# Flavin reductase and a 63-residue minibinder: one set of edits at a time

The target is a flavin reductase from Methylobacterium, and the chain used here may be only one domain of it.

Target sequence: MINIDAFRSCMSLMPAAVHIITTGMENDRIGVTASSVASFSDSPPSVIVSFAENSASAERLKENDSFCVNMLKAEDDGLADIFAGRTGLRGVDRFQHGSWDHLDTGCPALQNAAMSLDCELLDRQYLAGRLVLIGKIIAHRIDEACDPLVYQGRCYRRLAA

Starting binder: MRKYDEFAIALEGYSEEEAKELKEKVEKALKEAGLKHKVYVDPMELSGGSVDFYVLDIEVEKR

Backbone model:
Amino acid sequence: MINIDAFRSCMSLMPAAVHIITTGMENDRIGVTASSVASFSDSPPSVIVSFAENSASAERLKENDSFCVNMLKAEDDGLADIFAGRTGLRGVDRFQHGSWDHLDTGCPALQNAAMSLDCELLDRQYLAGRLVLIGKIIAHRIDEACDPLVYQGRCYRRLAA
Amino acid sequence: MRKYDEFAIALEGYSEEEAKELKEKVEKALKEAGLKHKVYVDPMELSGGSVDFYVLDIEVEKR
């Protein structure tokens, strides 16, 4: 089995789209920057997302039965930093940045996202120190002409034209 | 109105052990001050489960 340093080195090479995962409404809104988002199944249309189990974000996410996946555009690295905790902004104050509405669940949906996937929870699992959420996609919004924000080599990047 | 004061501190360059040690020191200080609190060491994992940095996330109940 590889050691932790080898694992982290491997994962830093793998490019990933950058997302903000949101849940809650109004004064209970939370959002967190994440890249552990993948397609799960088309039967039903679903995504899988994971977080460290004992984080502040995981504590809030495990209380709710819905969440929204907001994939960021390349120009939104500043918003990614805000929702990753790099700027010191907390909780609902983070939502003063970006333009937010909602689709069907009431979870915050980023109006100018490359993609928003509004999810009802299908399953919640705790495995390998992770909170794992599987969400059924019940509503969506896409910008087909998007240039997505990528993270690779521990840097924000954009795809080549 | 939130019932907690909240603080987020990015711990760029900290190891996990260093971040956990800081968490324990902050928890001890808050407990000695008689303040109800929750403190988290949040790994920020922009590299698919690989930690890029830690955030010390602090909630203190308003007095």

Every structure and every change in binding described here was computed by a model; none of it was observed in an experiment.

1. The first variant was S47H/D52W. In the starting binder, S47 sat in a loop and only grazed the target, near M11, S12, S35, Y151 and R154. D52, at the start of a strand, lay against target Y151, hydrogen-bonded to it, and formed a salt bridge with target R154. With S47H/D52W, this binder was predicted to grip the target about the same, so neither edit was kept. H47 now rested on target M11, M14 and A16, with a hydrogen bond to the backbone of M14. W52 kept its hydrogen bond to Y151 and spread over R86, Y151 and Y156, but the salt bridge to R154 was gone. The added contact may have roughly paid for the lost charge pair.

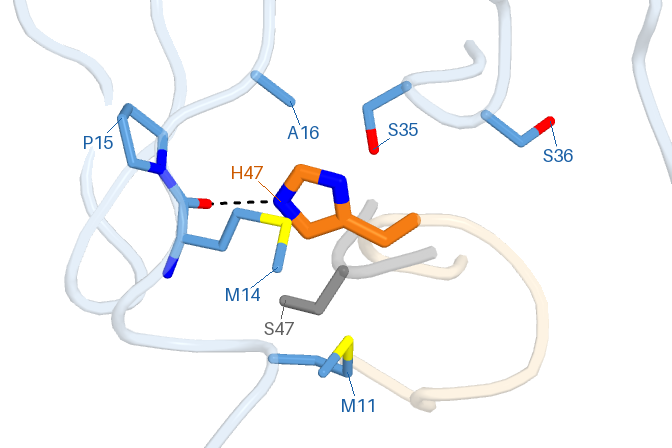
S47H, with the old side chain in gray, the new one in orange and target residues including M11, M14 and S35 in blue; the old binder is laid onto the new pose. Here and below, any dashes link polar atoms that lie close in one sampled model; the text goes by what most predictions agree on, which may be fewer bonds.

2. The next variant carried a single edit, Y40W. Y40 sat on a strand of the binder, against target S55, A56 and E59. Swap in Y40W and the binder ended up, by prediction, a stronger binder. W40 held on to all three neighbors and added a hydrogen bond to target E59. A likely reason is that tryptophan offers a larger aromatic surface than tyrosine while still being able to hydrogen-bond. Y40W was carried forward, and the best design so far now had W40.

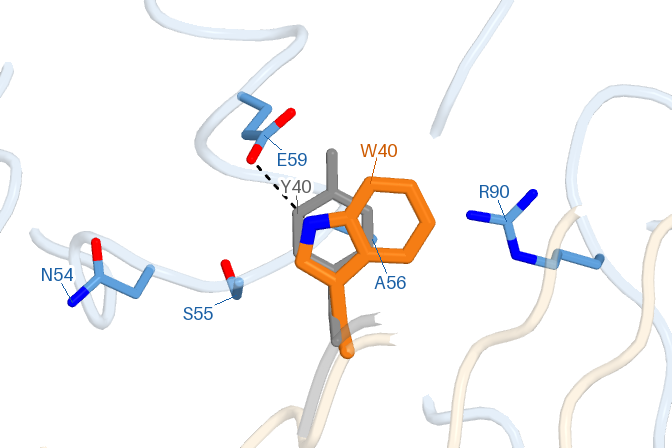
Y40W, beside target residues S55, A56 and E59.

3. Then came E45R, in a binder loop. E45 had formed a salt bridge with target R130. Going by the prediction, my guess is that E45R weakens binding, and the edit was dropped. R45 made a backbone hydrogen bond to target S35, but its side chain now sat near R130 with the same charge. Elsewhere, W40 lost its hydrogen bond to target E59, and two other binder residues, D42 and L46, lost some packing. The simplest inference is repulsion: an attractive pair had become two positive charges side by side.

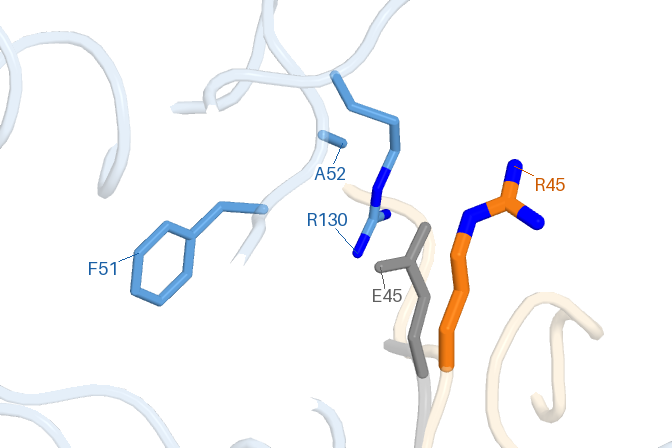
E45R, with target residues F51, A52 and R130.

4. The same position came up again in E45M/S50A. E45 was still paired with target R130, while the binder's S50, in the same loop, rested on target R8 and M11. With E45M/S50A, this binder was predicted to grip the target about the same as the best design so far, which stayed as it was. M45 lay against target A52 and R130 and made a backbone hydrogen bond to S35. A50 kept R8 and M11 and also reached F7. Nonpolar contact may have made up for the missing salt bridge, though the pair doesn't show what each edit did alone.

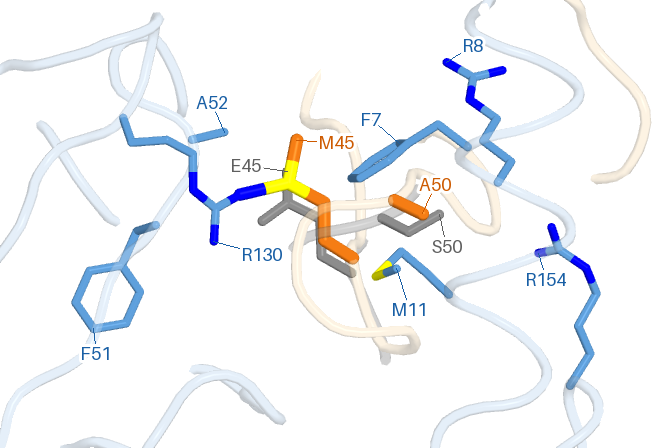
E45M and S50A, with target residues including F7, R8, M11 and R130.

5. The next variant was W40Y/E45M, which put back the original tyrosine at 40. W40 had been touching target S55, A56 and E59, with its hydrogen bond to E59, and E45 had its salt bridge to R130. Swap in W40Y/E45M and the binder ended up a weaker binder, according to the model, so W40 and E45 both stayed. Y40 kept the packing but not the hydrogen bond. M45 had only a backbone hydrogen bond to target S35. Losing polar partners at both positions may be the reason. The result agrees with the earlier gain from W40, but it can't be pinned on either edit.

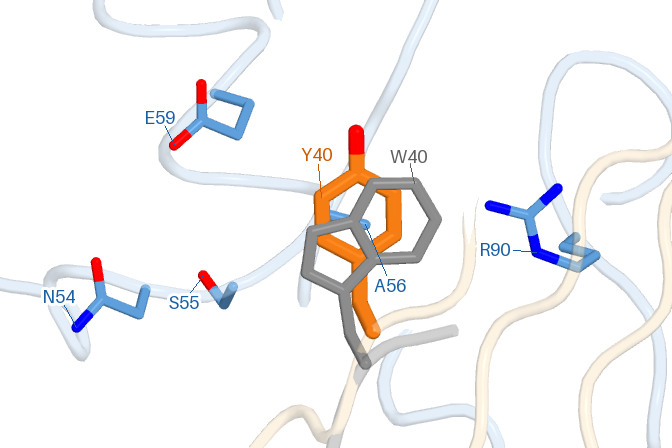
W40Y, beside target residues S55, A56 and E59.

6. A10V/E45V paired a strand position with the loop. A10 had barely met target G85 and R86, and E45 was bonded to R130 through its charge. My guess, from the prediction, is that A10V/E45V weakens binding; neither edit was carried on. V10 did gain contact with target R86. V45, though, was left with a backbone hydrogen bond to S35 and no steady contact with R130. Valine has no charge to offer that arginine, which may explain the loss, though A10V could have played a part.

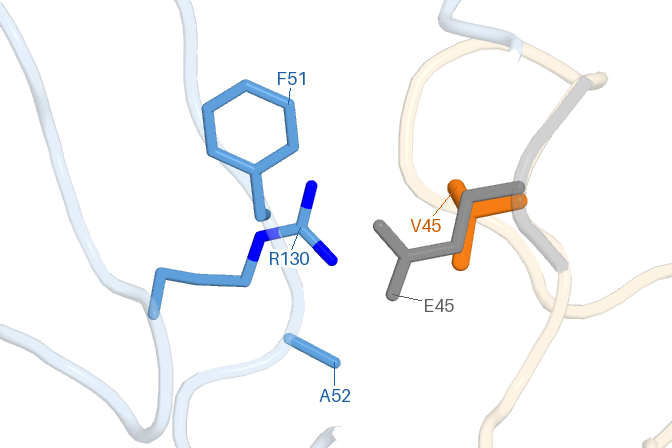
E45V, with target residues F51, A52 and R130.

7. D42L/M44F changed two neighbors on one binder strand. D42 sat against target S55 and A56, and its side chain hydrogen-bonded to the backbone of A56. M44 covered target A84. With D42L/M44F, this binder was predicted to grip the target much worse, and the best design so far was unchanged. The model could not place this variant reliably, so there are no new contacts worth reading. One plausible factor is that leucine cannot replace the hydrogen bond made by D42, but the larger ring at 44 is just as open to suspicion.

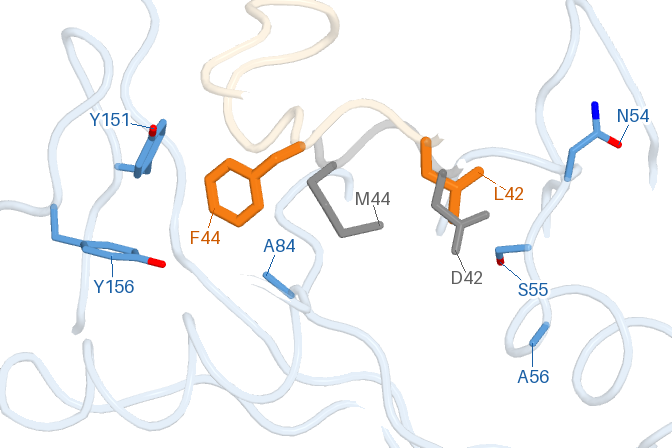
D42L and M44F, with target residues including S55, A56 and A84.

8. L46V/S47E altered two adjacent loop residues. L46 rested on target T33 and Y151 and made a backbone hydrogen bond to S35, while S47 made only light contact. Swap in L46V/S47E and the binder ended up a weaker binder in the model's estimate, so both edits were set aside. V46 still met Y151 but lost T33 and the backbone bond. E47 settled against target M14 and made its own backbone hydrogen bond to S35. The shorter valine may simply have covered less of the target, though E47 was never tested apart from it.

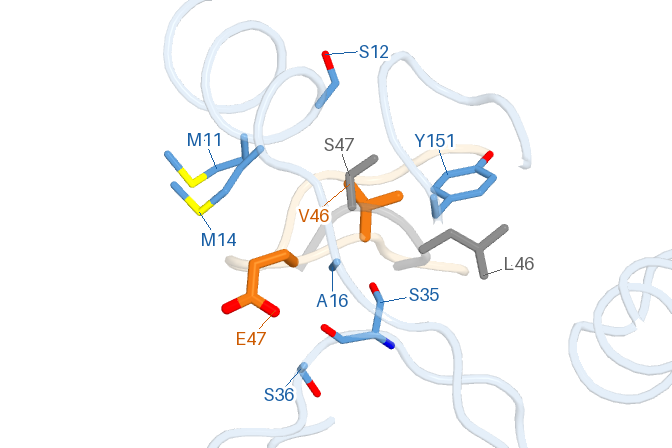
L46V and S47E, with target residues including M14, S35 and Y151.

9. S47Y went in alone. S47 had been brushing target M11, S12, Y151 and R154 without much hold on any of them. My guess is that S47Y weakens binding, since that was the prediction, and S47 remained. Y47 now packed firmly against all four of those residues and added a backbone hydrogen bond to S35. The binder's D52 even picked up a salt bridge with target R86, while W40 lost its hydrogen bond to E59. That one loss hardly seems enough, and the contacts don't really explain the result.

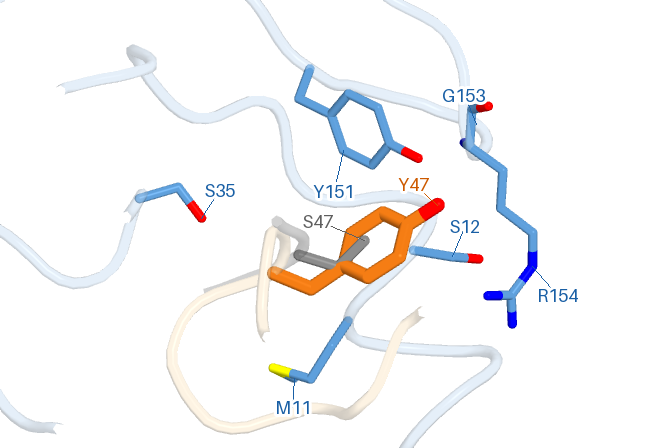
S47Y, with target residues M11, S12, Y151 and R154 among those drawn.

10. A8E/E45Y joined a strand edit to another change at 45. A8 lay against target G88 and R90, and E45 held its salt bridge with R130. With A8E/E45Y, this binder was predicted to grip the target far worse, and both edits were dropped. Again the model gave no dependable placement for the complex. Both new side chains are bulkier than the old ones, which might have mattered, but without a trustworthy structure the cause stays unclear.

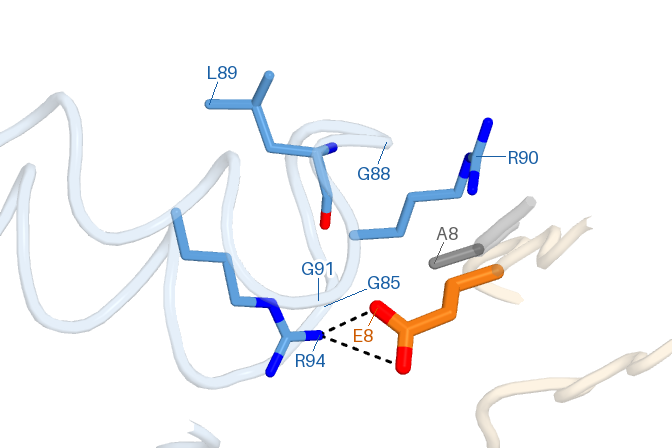
A8E, with target residues including G88 and R90.

11. E6M/V55R touched two of the binder's strands. E6 packed against target R90 and formed a salt bridge with it, and V55 sat on target G85. Swap in E6M/V55R and the binder ended up a much weaker binder, as predicted by the model, so E6 and V55 stayed. M6 had shifted to target R60. R55 hydrogen-bonded to the backbone of A84, yet its positive charge lay close to target R94. The binder also lost salt bridges from R2 to D93 and from E59 to R90. Unfavorable charge is the likely theme, but the two edits can't be separated.

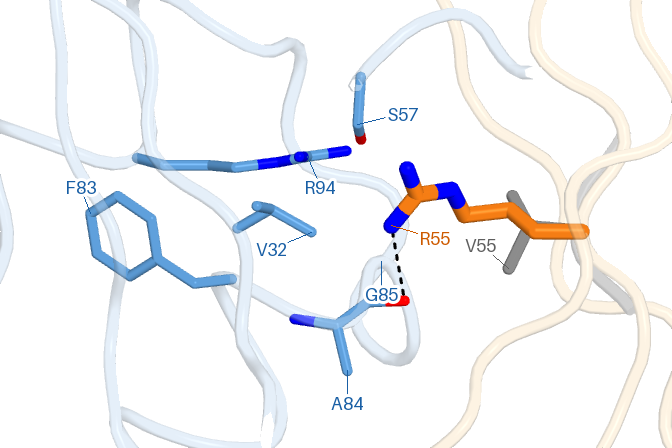
V55R, with target residues including A84, G85 and R94.

12. D42S/G49N came next. D42 touched target S55 and A56 and hydrogen-bonded to the backbone of A56; G49, in the loop, gave a backbone hydrogen bond to target S36. My guess, following the prediction, is that D42S/G49N strengthens binding. S42 kept the bond to the A56 backbone and the contact with S55. N49 hydrogen-bonded to target S36, S50 and R130 and lay against R130. Asparagine brings a polar side chain where glycine has none, which probably helped, though S42 may have contributed. Both edits were carried forward, joining W40.

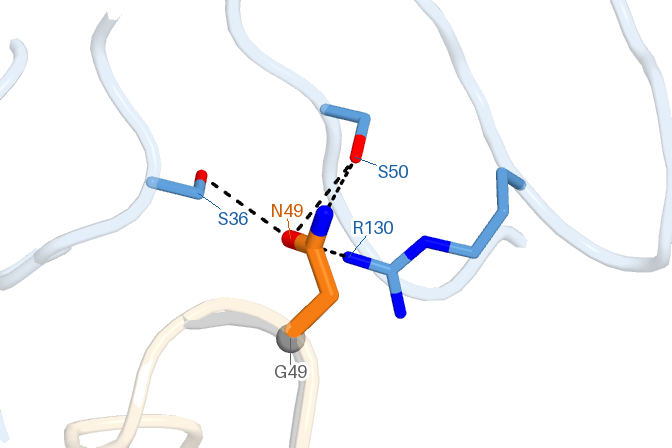
G49N, with target residues S36, S50 and R130.

13. E6L/E12D changed two acidic residues of the binder. E6 packed on target R90 and paired with its charge, and E12 formed a salt bridge with target R86. With E6L/E12D, this binder was predicted to grip the target worse than the best design so far, and neither edit was kept. L6 still rested on R90, but without a salt bridge, and D12 had no lasting contact with the target at all. The loss of two charge pairs with arginines is a reasonable explanation for the pair together.

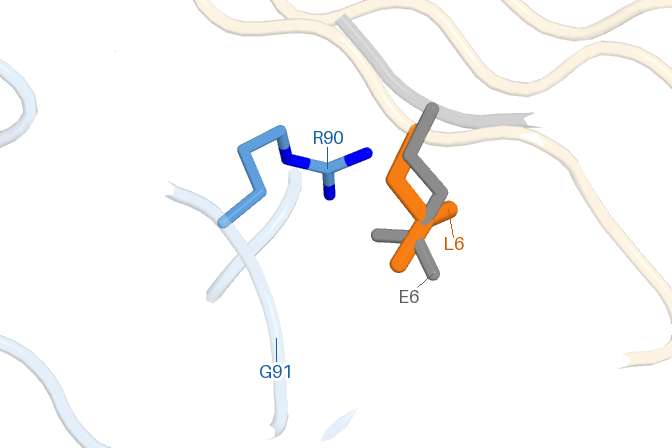
E6L, with target residues R90 and G91.

14. S50A/I58V brought alanine back to position 50, this time with the original E45 in place. The binder's S50 sat against target R8 and M11, while I58, on a strand, was only just within reach of R90. Swap in S50A/I58V and the binder ended up a stronger binder, the model predicted. A50 met target F7 as well as R8 and M11, and V58 was as peripheral as I58 had been. A small nonpolar side chain plausibly suits the neighborhood of F7 and M11, but V58 was not tested alone. Both edits were carried forward, alongside W40, S42 and N49.

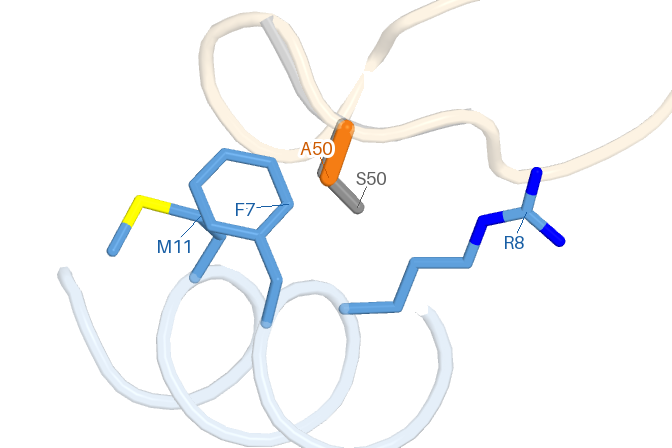
S50A, with target residues F7, R8 and M11.

15. E12D/A50K revisited two positions. E12 was paired with target R86, and A50 nestled against F7, R8 and M11. My guess is that E12D/A50K weakens binding, and by a lot, as the model predicted; the best design so far stood. D12 kept the salt bridge with R86 this time. K50 held only R8 and came close to target R154, which is also positive. Charge repulsion is therefore a likely cause, and K50 the likelier culprit, though the two edits were made together.

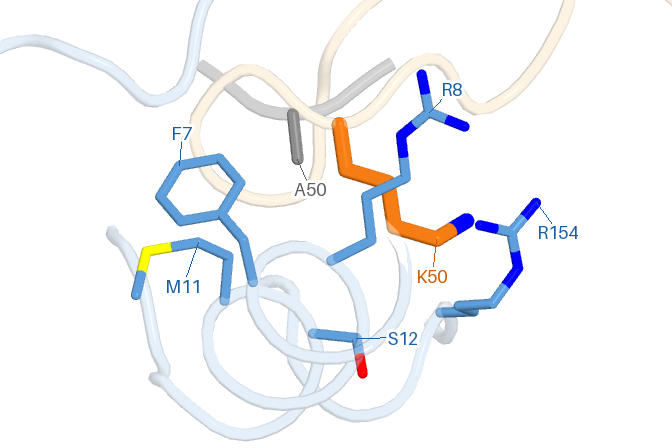
A50K, with target residues including R8, M11 and R154.

16. E45L was a single edit. E45 had its salt bridge with target R130. With E45L, this binder was predicted to grip the target about the same, so E45 was retained. L45 rested on target F51, A52 and R130. Nearby, N49 gave up its hydrogen bonds from the side chain to S36 and R130 and made a backbone one to R130 instead. Leucine's nonpolar contact may have stood in for the lost charge pair.

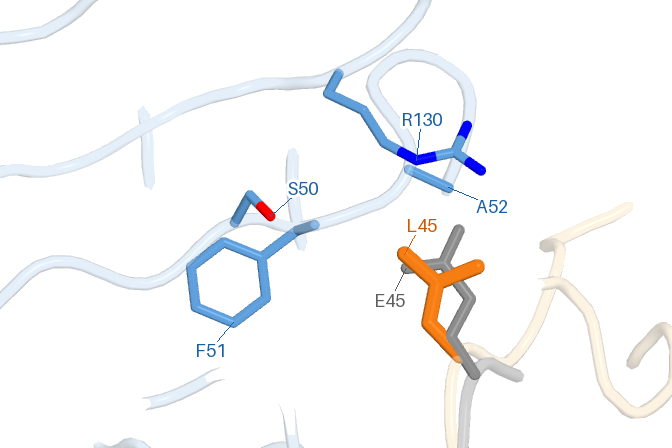
E45L, with target residues S50, F51, A52 and R130.

17. G48L/V55Y put larger side chains in a loop and on a strand. G48 had only skimmed target S35 and S36, and V55 had only a faint contact with A84. Swap in G48L/V55Y and the binder ended up a far weaker binder by the model's prediction, and both edits were rejected. L48 actually gained contact with target M11, M14 and A16, plus a backbone hydrogen bond to S35, while Y55 hardly met S57 and A84. The binder's S42 lost its packing on S55. These contacts don't account for so large a drop; added bulk is a suspicion at most.

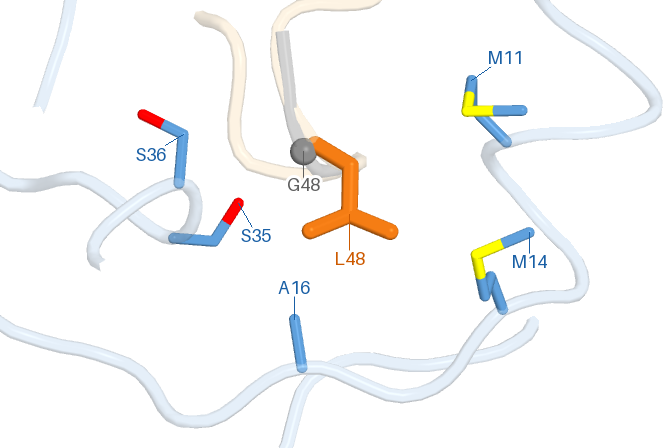
G48L, with target residues including M11, M14 and S35.

18. E45T/N49G restored the original glycine at 49. E45 was in its salt bridge with target R130, and N49 was hydrogen-bonded to target S36, S50 and R130. My guess, again from the prediction, is that E45T/N49G weakens binding, so E45 and N49 stayed. T45 managed a hydrogen bond to R130, but G49 had only faint contact with F7, S36 and R130. Glycine has no side chain to replace asparagine's polar contacts, which likely contributed, though E45T came with it.

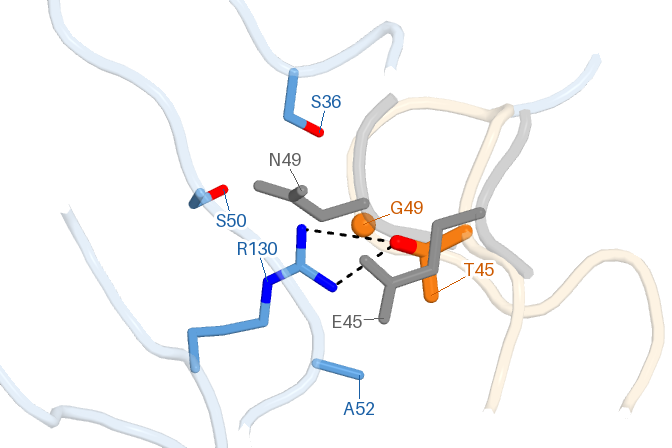
E45T and N49G, with target residues S36, S50, A52 and R130.

19. F53D swapped an aromatic residue for an acidic one on a binder strand. F53 had been lying against target R86. With F53D, this binder was predicted to grip the target about the same, and F53 was kept. D53 formed a salt bridge with R86, and the binder's M44 moved from A84 to R86. Arginine can accept either an aromatic neighbor or a negative charge, so one kind of contact may have replaced the other.

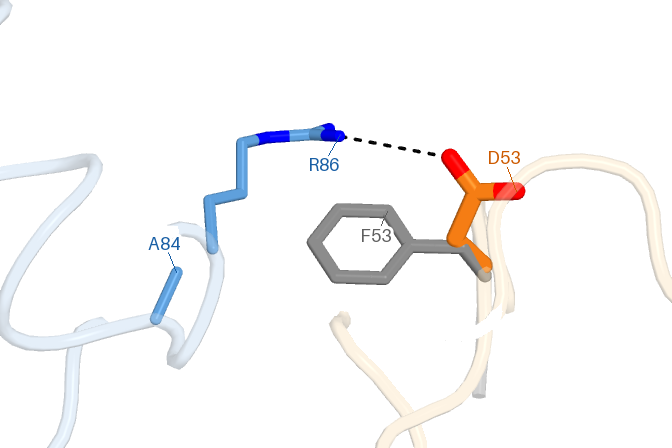
F53D, with target residues A84 and R86.

The overall best was the variant that added S50A/I58V. It carries Y40W, D42S, G49N, S50A and I58V, and the model predicted it to bind far better than the starting binder.

Final binder: MRKYDEFAIALEGYSEEEAKELKEKVEKALKEAGLKHKVWVSPMELSGNAVDFYVLDVEVEKR

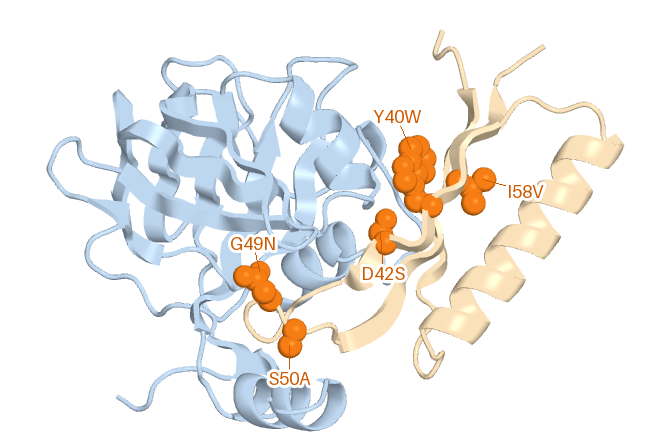
The whole final complex, with the target in pale blue, the binder in pale orange and the side chains that differ from the start as orange spheres.

So what does this target want from a binder? The predictions favor answering its arginines with negative charge. Binder E6 faces target R90, and E12 faces R86; replacing E6 with M or L lost ground each time, always with a second edit present. At 45, opposite R130, E was never beaten. L matched it alone and M did so beside S50A, while R was worse alone. V, T and Y appeared only in pairs that lost.

At 40, the predictions favor a large aromatic that can hydrogen-bond near target S55, A56 and E59, with W ahead of Y. At 42 they favor a small polar residue that reaches the backbone of A56, and at 49 an asparagine near S36, S50 and R130, though those two gains arrived together. At 50, a small nonpolar residue looks best beside F7, R8 and M11, with some doubt because I58V came with it. Position 53 seems to accept either F or D against R86.

The main thing to avoid is positive charge near target R130, R94, or R8 and R154. Bulk also deserves caution: Y at 47 lost alone, and larger residues at 8, 48 and 55 appeared only in pairs that did much worse. More contact did not always mean stronger predicted binding.